The target is a homing endonuclease from Gelderlandvirus.

Target sequence: MHYGYMLVYKDKDGFELPYFESGKATIYEKFDDAVKHYEQLKTYITHILNVGKVETTIKKRRFWFDKVEMKFKKLSEIESRMNRQIMNTLSVKRVSVV

Starting minibinder: MRIRRRRFRQLPAPPGEETYVVIVELDDGTERIFQIIKDGEAISVNYWYYDADDEDGDLIYRPFDIDDLPFDSDDPEAAALEVAETVLDRAAQQ

Folding the sequences together gives this model.
Amino acid sequence: MHYGYMLVYKDKDGFELPYFESGKATIYEKFDDAVKHYEQLKTYITHILNVGKVETTIKKRRFWFDKVEMKFKKLSEIESRMNRQIMNTLSVKRVSVV
Amino acid sequence: MRIRRRRFRQLPAPPGEETYVVIVELDDGTERIFQIIKDGEAISVNYWYYDADDEDGDLIYRPFDIDDLPFDSDDPEAAALEVAETVLDRAAQQ
Repeated sequence: MHYGYMLVYKDKDGFELPYFESGKATIYEKFDDAVKHYEQLKTYITHILNVGKVETTIKKRRFWFDKVEMKFKKLSEIESRMNRQIMNTLSVKRVSVV
Repeated sequence: MRIRRRRFRQLPAPPGEETYVVIVELDDGTERIFQIIKDGEAISVNYWYYDADDEDGDLIYRPFDIDDLPFDSDDPEAAALEVAETVLDRAAQQ
């Protein structure tokens, strides 16, 4: 039997979920790698809760190349609550592969 | 076992794929989590659950491939639930 480690959190309804990033839940072979991801994620969530996310817009121009603009956008109330919920309940769980 | 509560959502996915999550709480209080990945006509499922008898036990991971169910992307919540119920039934037979 093989096992690994992954990040989990609890949603507002009490369900414990794998943390999905870009549609994937990473299973780490080493506990220390999962802990590293846990720490990086908490740091990132803290940052975006304080200053928001970078938002990129592409402006189309009639006779010119498209323009790429980058702006900070504060999280919505719903996004903020979800991110706080994740940060407050995030943990590393051992996973058994069957 | 019967489903007491359920949640559905769609996750971001690479082009050409669709990814959905179904979370159910069964009538025994346990939760079952299904990540359903549709790639063309191919359906794969990542299934996670906890051992009901060991609160501190591992999260158990079982992958499945489903090749005999259609997936209607125009009603993805219903389609995903049918896939999740199929996985529950097949896992119980093993």

All structures and binding changes described here are computational predictions, not experimental observations.

## Variant 1: position 59

L59→S replaces a leucine that rests against target M6 and V95 and forms backbone hydrogen bonds with target R94 and S96. Scoring it suggests much poorer binding, so the starting design remains the incumbent. No reliable bound structure emerges, perhaps because serine is too small and polar for this hydrophobic patch.

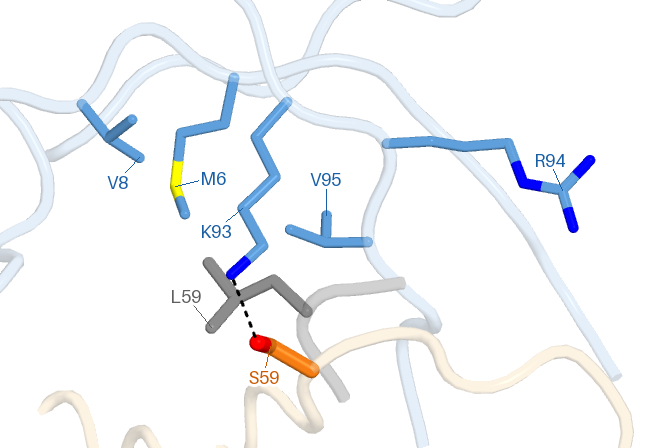
L59→S near target M6, R94 and V95, with the old side chain gray, the new one orange and target residues blue. Dashes in these pictures mark polar contacts in a single prediction; the text follows the consensus of the predictions, so the two can differ.

## Variant 2: positions 11, 31 and 62

L11→A + E31→D + R62→K shortens three side chains: L11 touches target F20 and G23, E31 meets target F15 and E16, and R62 lies against target V98. The combination is predicted to weaken binding greatly. The complex is too uncertain to show which shortening matters.

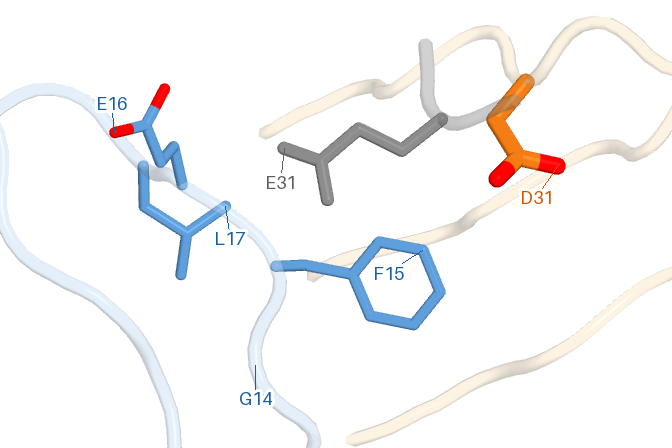
E31→D beside target F15, E16 and L17.

## Variant 3: positions 9, 35 and 48

R9→W + Q35→V + W48→R alters three strands. R9 hydrogen-bonds to target Y9, Q35 contacts target F20 and the G23 backbone, and W48 covers target M6, P18 and F20. Carrying these substitutions, the binder is expected to attach far less firmly. Its placement is unresolved. Arginine in a nonpolar site is one plausible cause, but it is not tested alone.

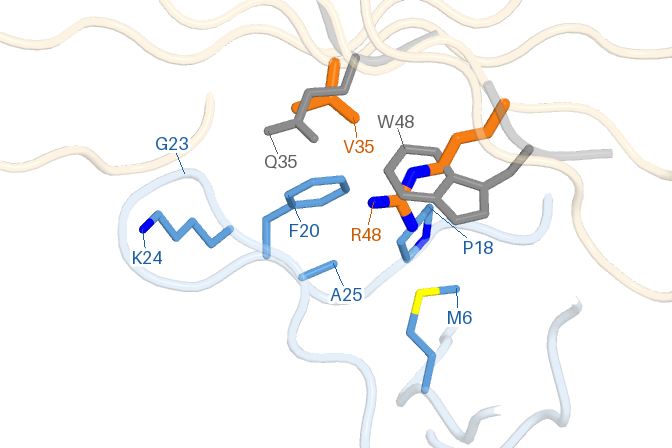
W48→R + Q35→V near target M6, P18, F20 and G23.

## Variant 4: positions 31, 57 and 58

E31→Q + G57→P + D58→L removes two negative charges. E31 touches target F15 and E16, G57 grazes target K93, and D58 forms a salt bridge with target R94 and a hydrogen bond with target S96. Predicted affinity holds roughly steady, and the incumbent stays.

Q31 keeps the contact with target F15 and a hydrogen bond to the E16 backbone, while L58 lies against target Y3, R94 and S96. This packing may offset the lost polar bonds, including the one between binder L59 and the target R94 backbone.

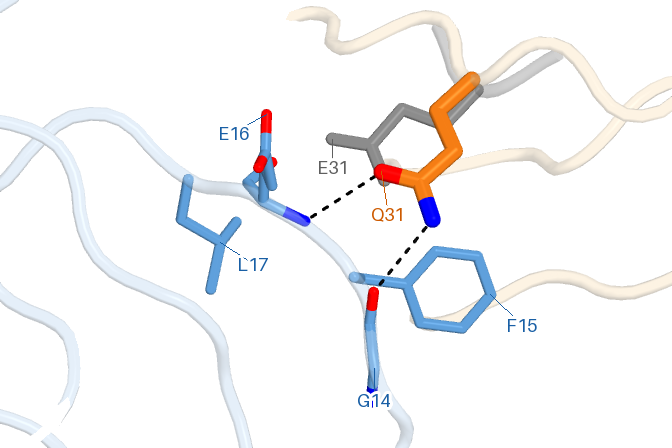
E31→Q beside target F15 and E16.

## Variant 5: position 23

I23→F enlarges a side chain that sits against target F15 and L17. In the model, this form performs far worse than the incumbent. No dependable structure shows why, but a rigid ring may not fit where isoleucine does.

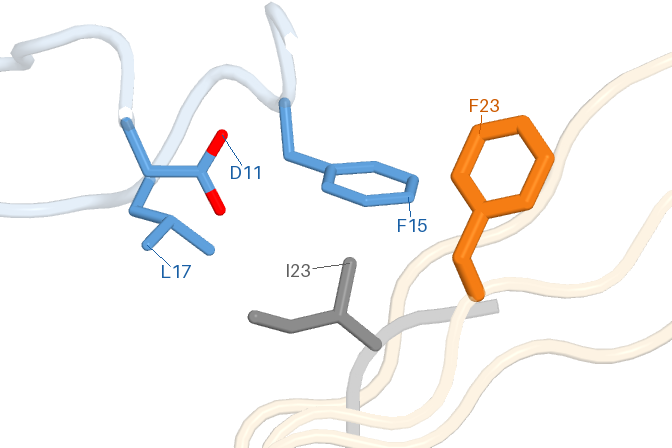
I23→F near target D11, F15 and L17.

## Variant 6: positions 60, 61 and 63

I60→V + Y61→F + P63→W changes the strand that pairs with the target's C-terminal end. Y61 touches target I27 and V97 and shares backbone hydrogen bonds with target S96 and V98, while I60 and P63 only brush that segment. The predicted verdict on binding is much worse. With no trustworthy complex, the missing hydroxyl cannot be separated from the other changes.

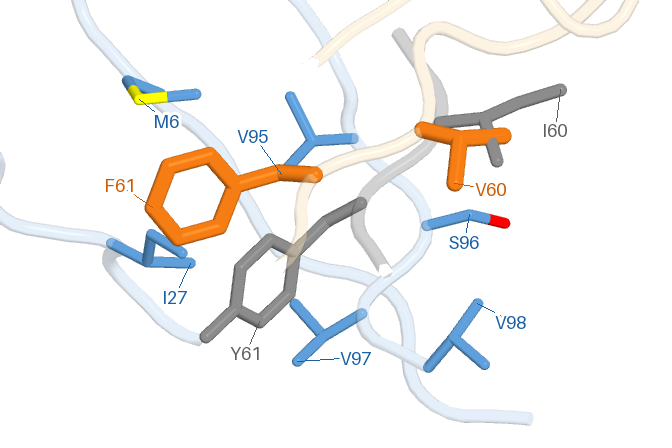
Y61→F + I60→V near target I27, S96, V97 and V98.

## Variant 7: position 33

I33→A trims a residue nestled against target L17 and P18. Scoring the substitution suggests far poorer binding. The binder cannot be placed with confidence, and a single methyl group probably leaves too much of this nonpolar surface uncovered.

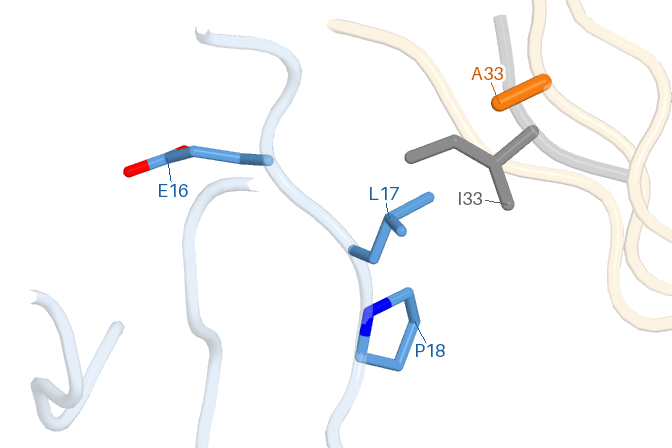
I33→A beside target L17 and P18.

## Variant 8: positions 35, 50 and 60

In Q35→R + Y50→L + I60→V, the original Q35 hydrogen-bonds to the target G23 backbone, Y50 hydrogen-bonds to target E16 and touches K93, and I60 skims target S96 and V98. Together the substitutions sharply weaken computed binding. Losing those hydrogen bonds could contribute, although no clear bound arrangement confirms it.

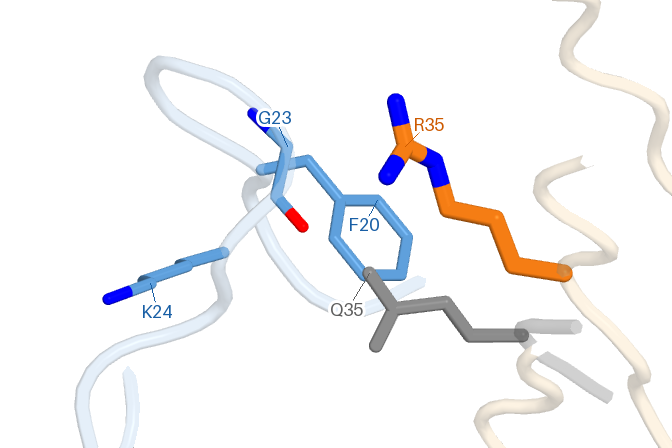
Q35→R near target F20, G23 and K24.

## Variant 9: position 59

L59→V keeps the side chain facing target M6 and V95 hydrophobic but shortens it. With valine, the binder is predicted to attach much less firmly. The bound geometry is uncertain, but together with the serine result this suggests that the site needs leucine's reach and shape as well as its hydrophobicity.

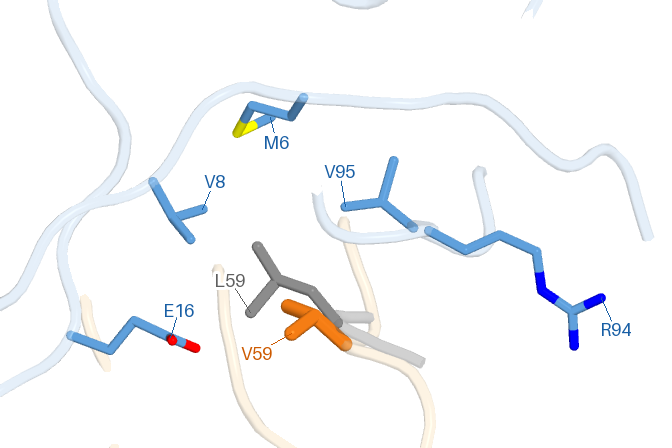
L59→V near target M6, V8 and V95.

## Variant 10: position 59

L59→P puts a ring into the backbone where leucine pairs with target R94 and S96. Modelled affinity declines steeply, and no convincing complex forms. Proline lacks the amide hydrogen used in strand pairing and, like serine and valine, probably cannot fill leucine's space.

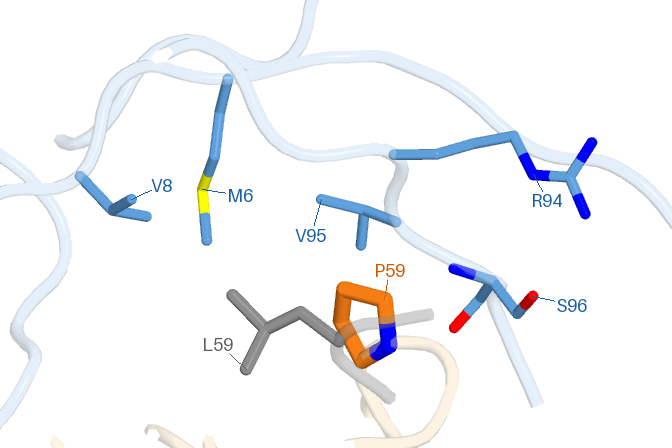
L59→P laid onto the earlier design's pose, near target M6, R94, V95 and S96.

## Variant 11: positions 21, 31 and 59

V21→W + E31→M + L59→R changes the valine touching target F20, the glutamate beside target F15 and E16, and the leucine on target M6 and V95. This form is predicted to perform far worse than the incumbent. No firm placement is found, and either bulk at binder position 21 or buried charge at 59 could contribute.

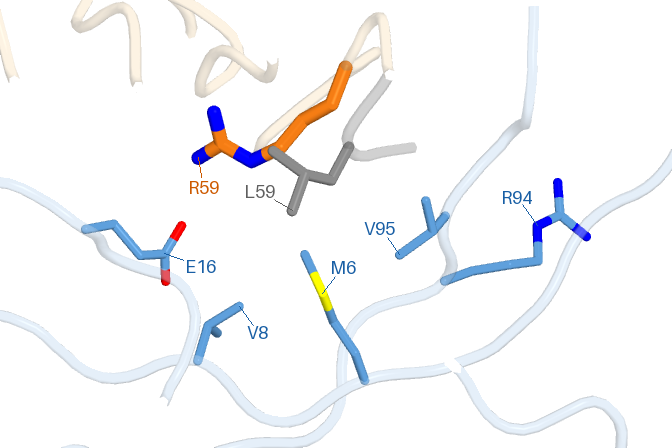
L59→R laid onto the earlier design's pose, near target M6, V8 and V95.

## Variant 12: position 31

E31→Y replaces the glutamate that touches target F15 and E16 and hydrogen-bonds to the E16 backbone. The computed verdict is greatly improved binding, and this variant becomes the incumbent.

Y31 retains both that hydrogen bond and the contact with target F15. An aromatic ring may suit F15 better, and removing a negative charge beside target E16 may help, although variant 4 also removes it, among other changes, without a net gain.

The interface shifts elsewhere too. Binder W48 trades target F20 for I27, and binder E55 gains a backbone hydrogen bond to target K93, while binder R5 and L11 lose contact with target F15 and G23, respectively.

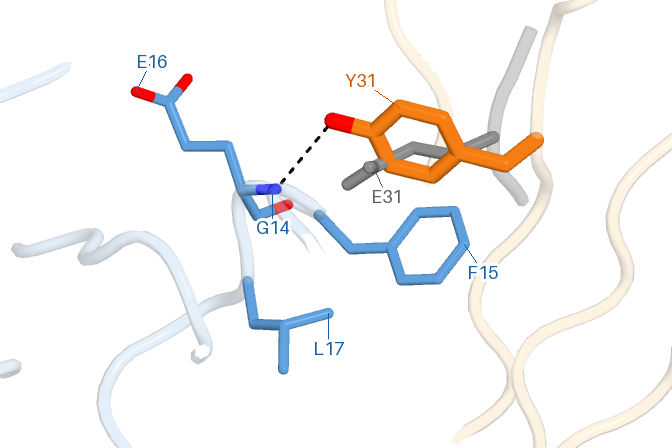
E31→Y beside target F15, E16 and L17.

## Variant 13: positions 9, 23 and 35

R9→K + I23→M + Q35→R is built on the Y31 incumbent. R9 hydrogen-bonds to target Y9, I23 contacts target F15 and L17, and Q35 meets target F20 and G23. Scoring the trio suggests much poorer binding. There is no reliable structure to interpret, though variant 5 also points to sensitivity at binder position 23.

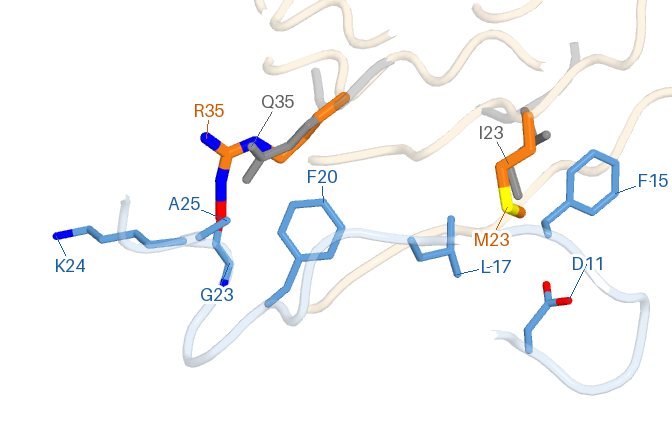
Q35→R + I23→M near target F15, L17, F20 and G23.

## Variant 14: positions 19, 21 and 51

In T19→N + V21→L + D51→P, the original T19 grazes target G23, V21 touches target F20, and loop residue D51 has no consistent partner on the target. The set strengthens predicted binding, and all three substitutions join Y31 in the new incumbent.

N19 hydrogen-bonds to the target G23 backbone, and L21 stays against target F20. Binder P12 gives up a backbone bond to target G23 and settles against S22, while binder E55 loses its bond to target K93. The new hydrogen bond, a larger side chain on F20 or a stiffer loop could each help, but none is isolated.

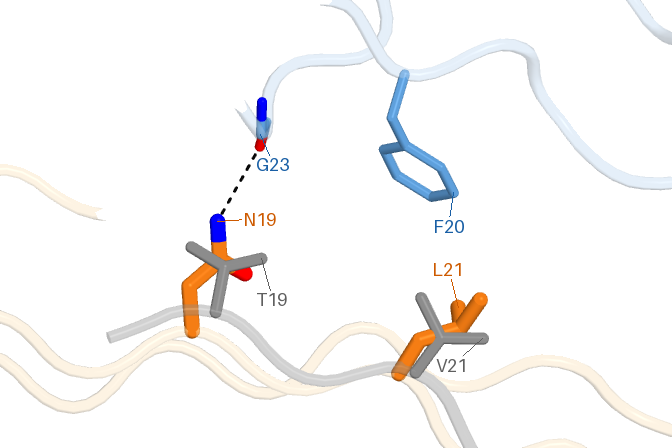
V21→L + T19→N beside target F20 and G23.

## Variant 15: positions 12, 35 and 59

P12→N + Q35→M + L59→M replaces the proline on target S22, the glutamine at target F20 and G23, and the leucine on target M6 and V95. Carrying these, the binder is expected to attach less firmly, so the incumbent stands.

M59 preserves the strand pairing but loses leucine's packing. M35 touches target F20 and G23 without glutamine's hydrogen bond, and N12 only brushes target S22. Binder L11 also leaves target F20. Any of these losses might explain the decline.

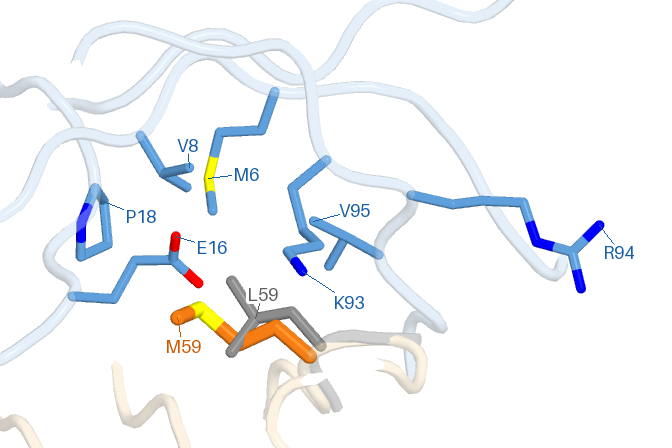
L59→M near target M6, R94 and V95.

## Variant 16: position 25

E25→L makes a side chain lying against target F15 nonpolar. Predicted affinity stays about level, and the substitution is not kept. L25 scarcely reaches F15, so its hydrophobicity probably adds little.

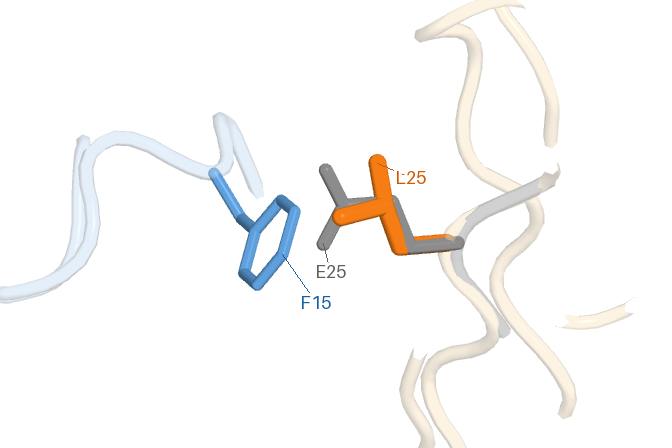
E25→L beside target F15.

## The resulting design

The best design is variant 14, which carries T19→N + V21→L + E31→Y + D51→P. Its interface is modelled with confidence, and it is predicted to bind far better than the start.

Final sequence: MRIRRRRFRQLPAPPGEENYLVIVELDDGTYRIFQIIKDGEAISVNYWYYPADDEDGDLIYRPFDIDDLPFDSDDPEAAALEVAETVLDRAAQQ

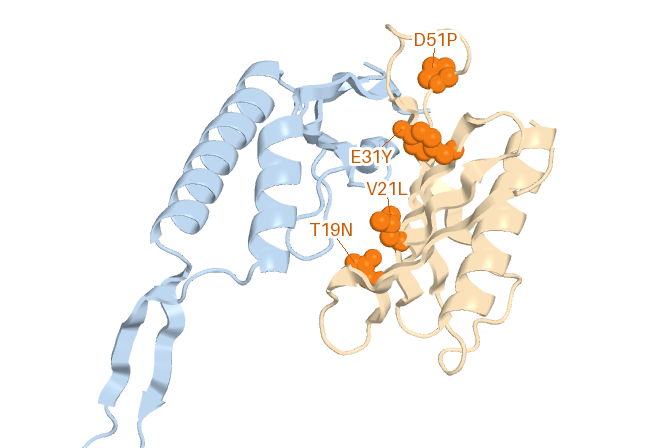
The final complex, with the target pale blue, the binder pale orange and side chains that differ from the start as orange spheres.

## What this target wants

The predictions favor a binder strand that pairs with target R94, S96 and V98 through the backbones of L59 and Y61. Leucine is the preferred side chain at 59, covering target M6 and V95. Nearby, the best design keeps aromatic W48, Y50 and Y61, though none is tested alone. The salt bridge from binder D58 appears replaceable.

Around target F15, L17 and P18, the predictions favor tyrosine at binder position 31, the only single substitution to give a gain, and isoleucine at 23 and 33. Around target F20 and G23, the favored arrangement combines nonpolar L21 with the amides N19 and Q35, which hydrogen-bond to the target backbone. Support for these three, and for P51, comes only from combined substitutions.

The clearest changes to avoid are serine, valine or proline at binder position 59, phenylalanine at 23 and alanine at 33. Arginine at 35, 48 or 59 is also suspect, since every combination containing it is predicted to bind much more weakly.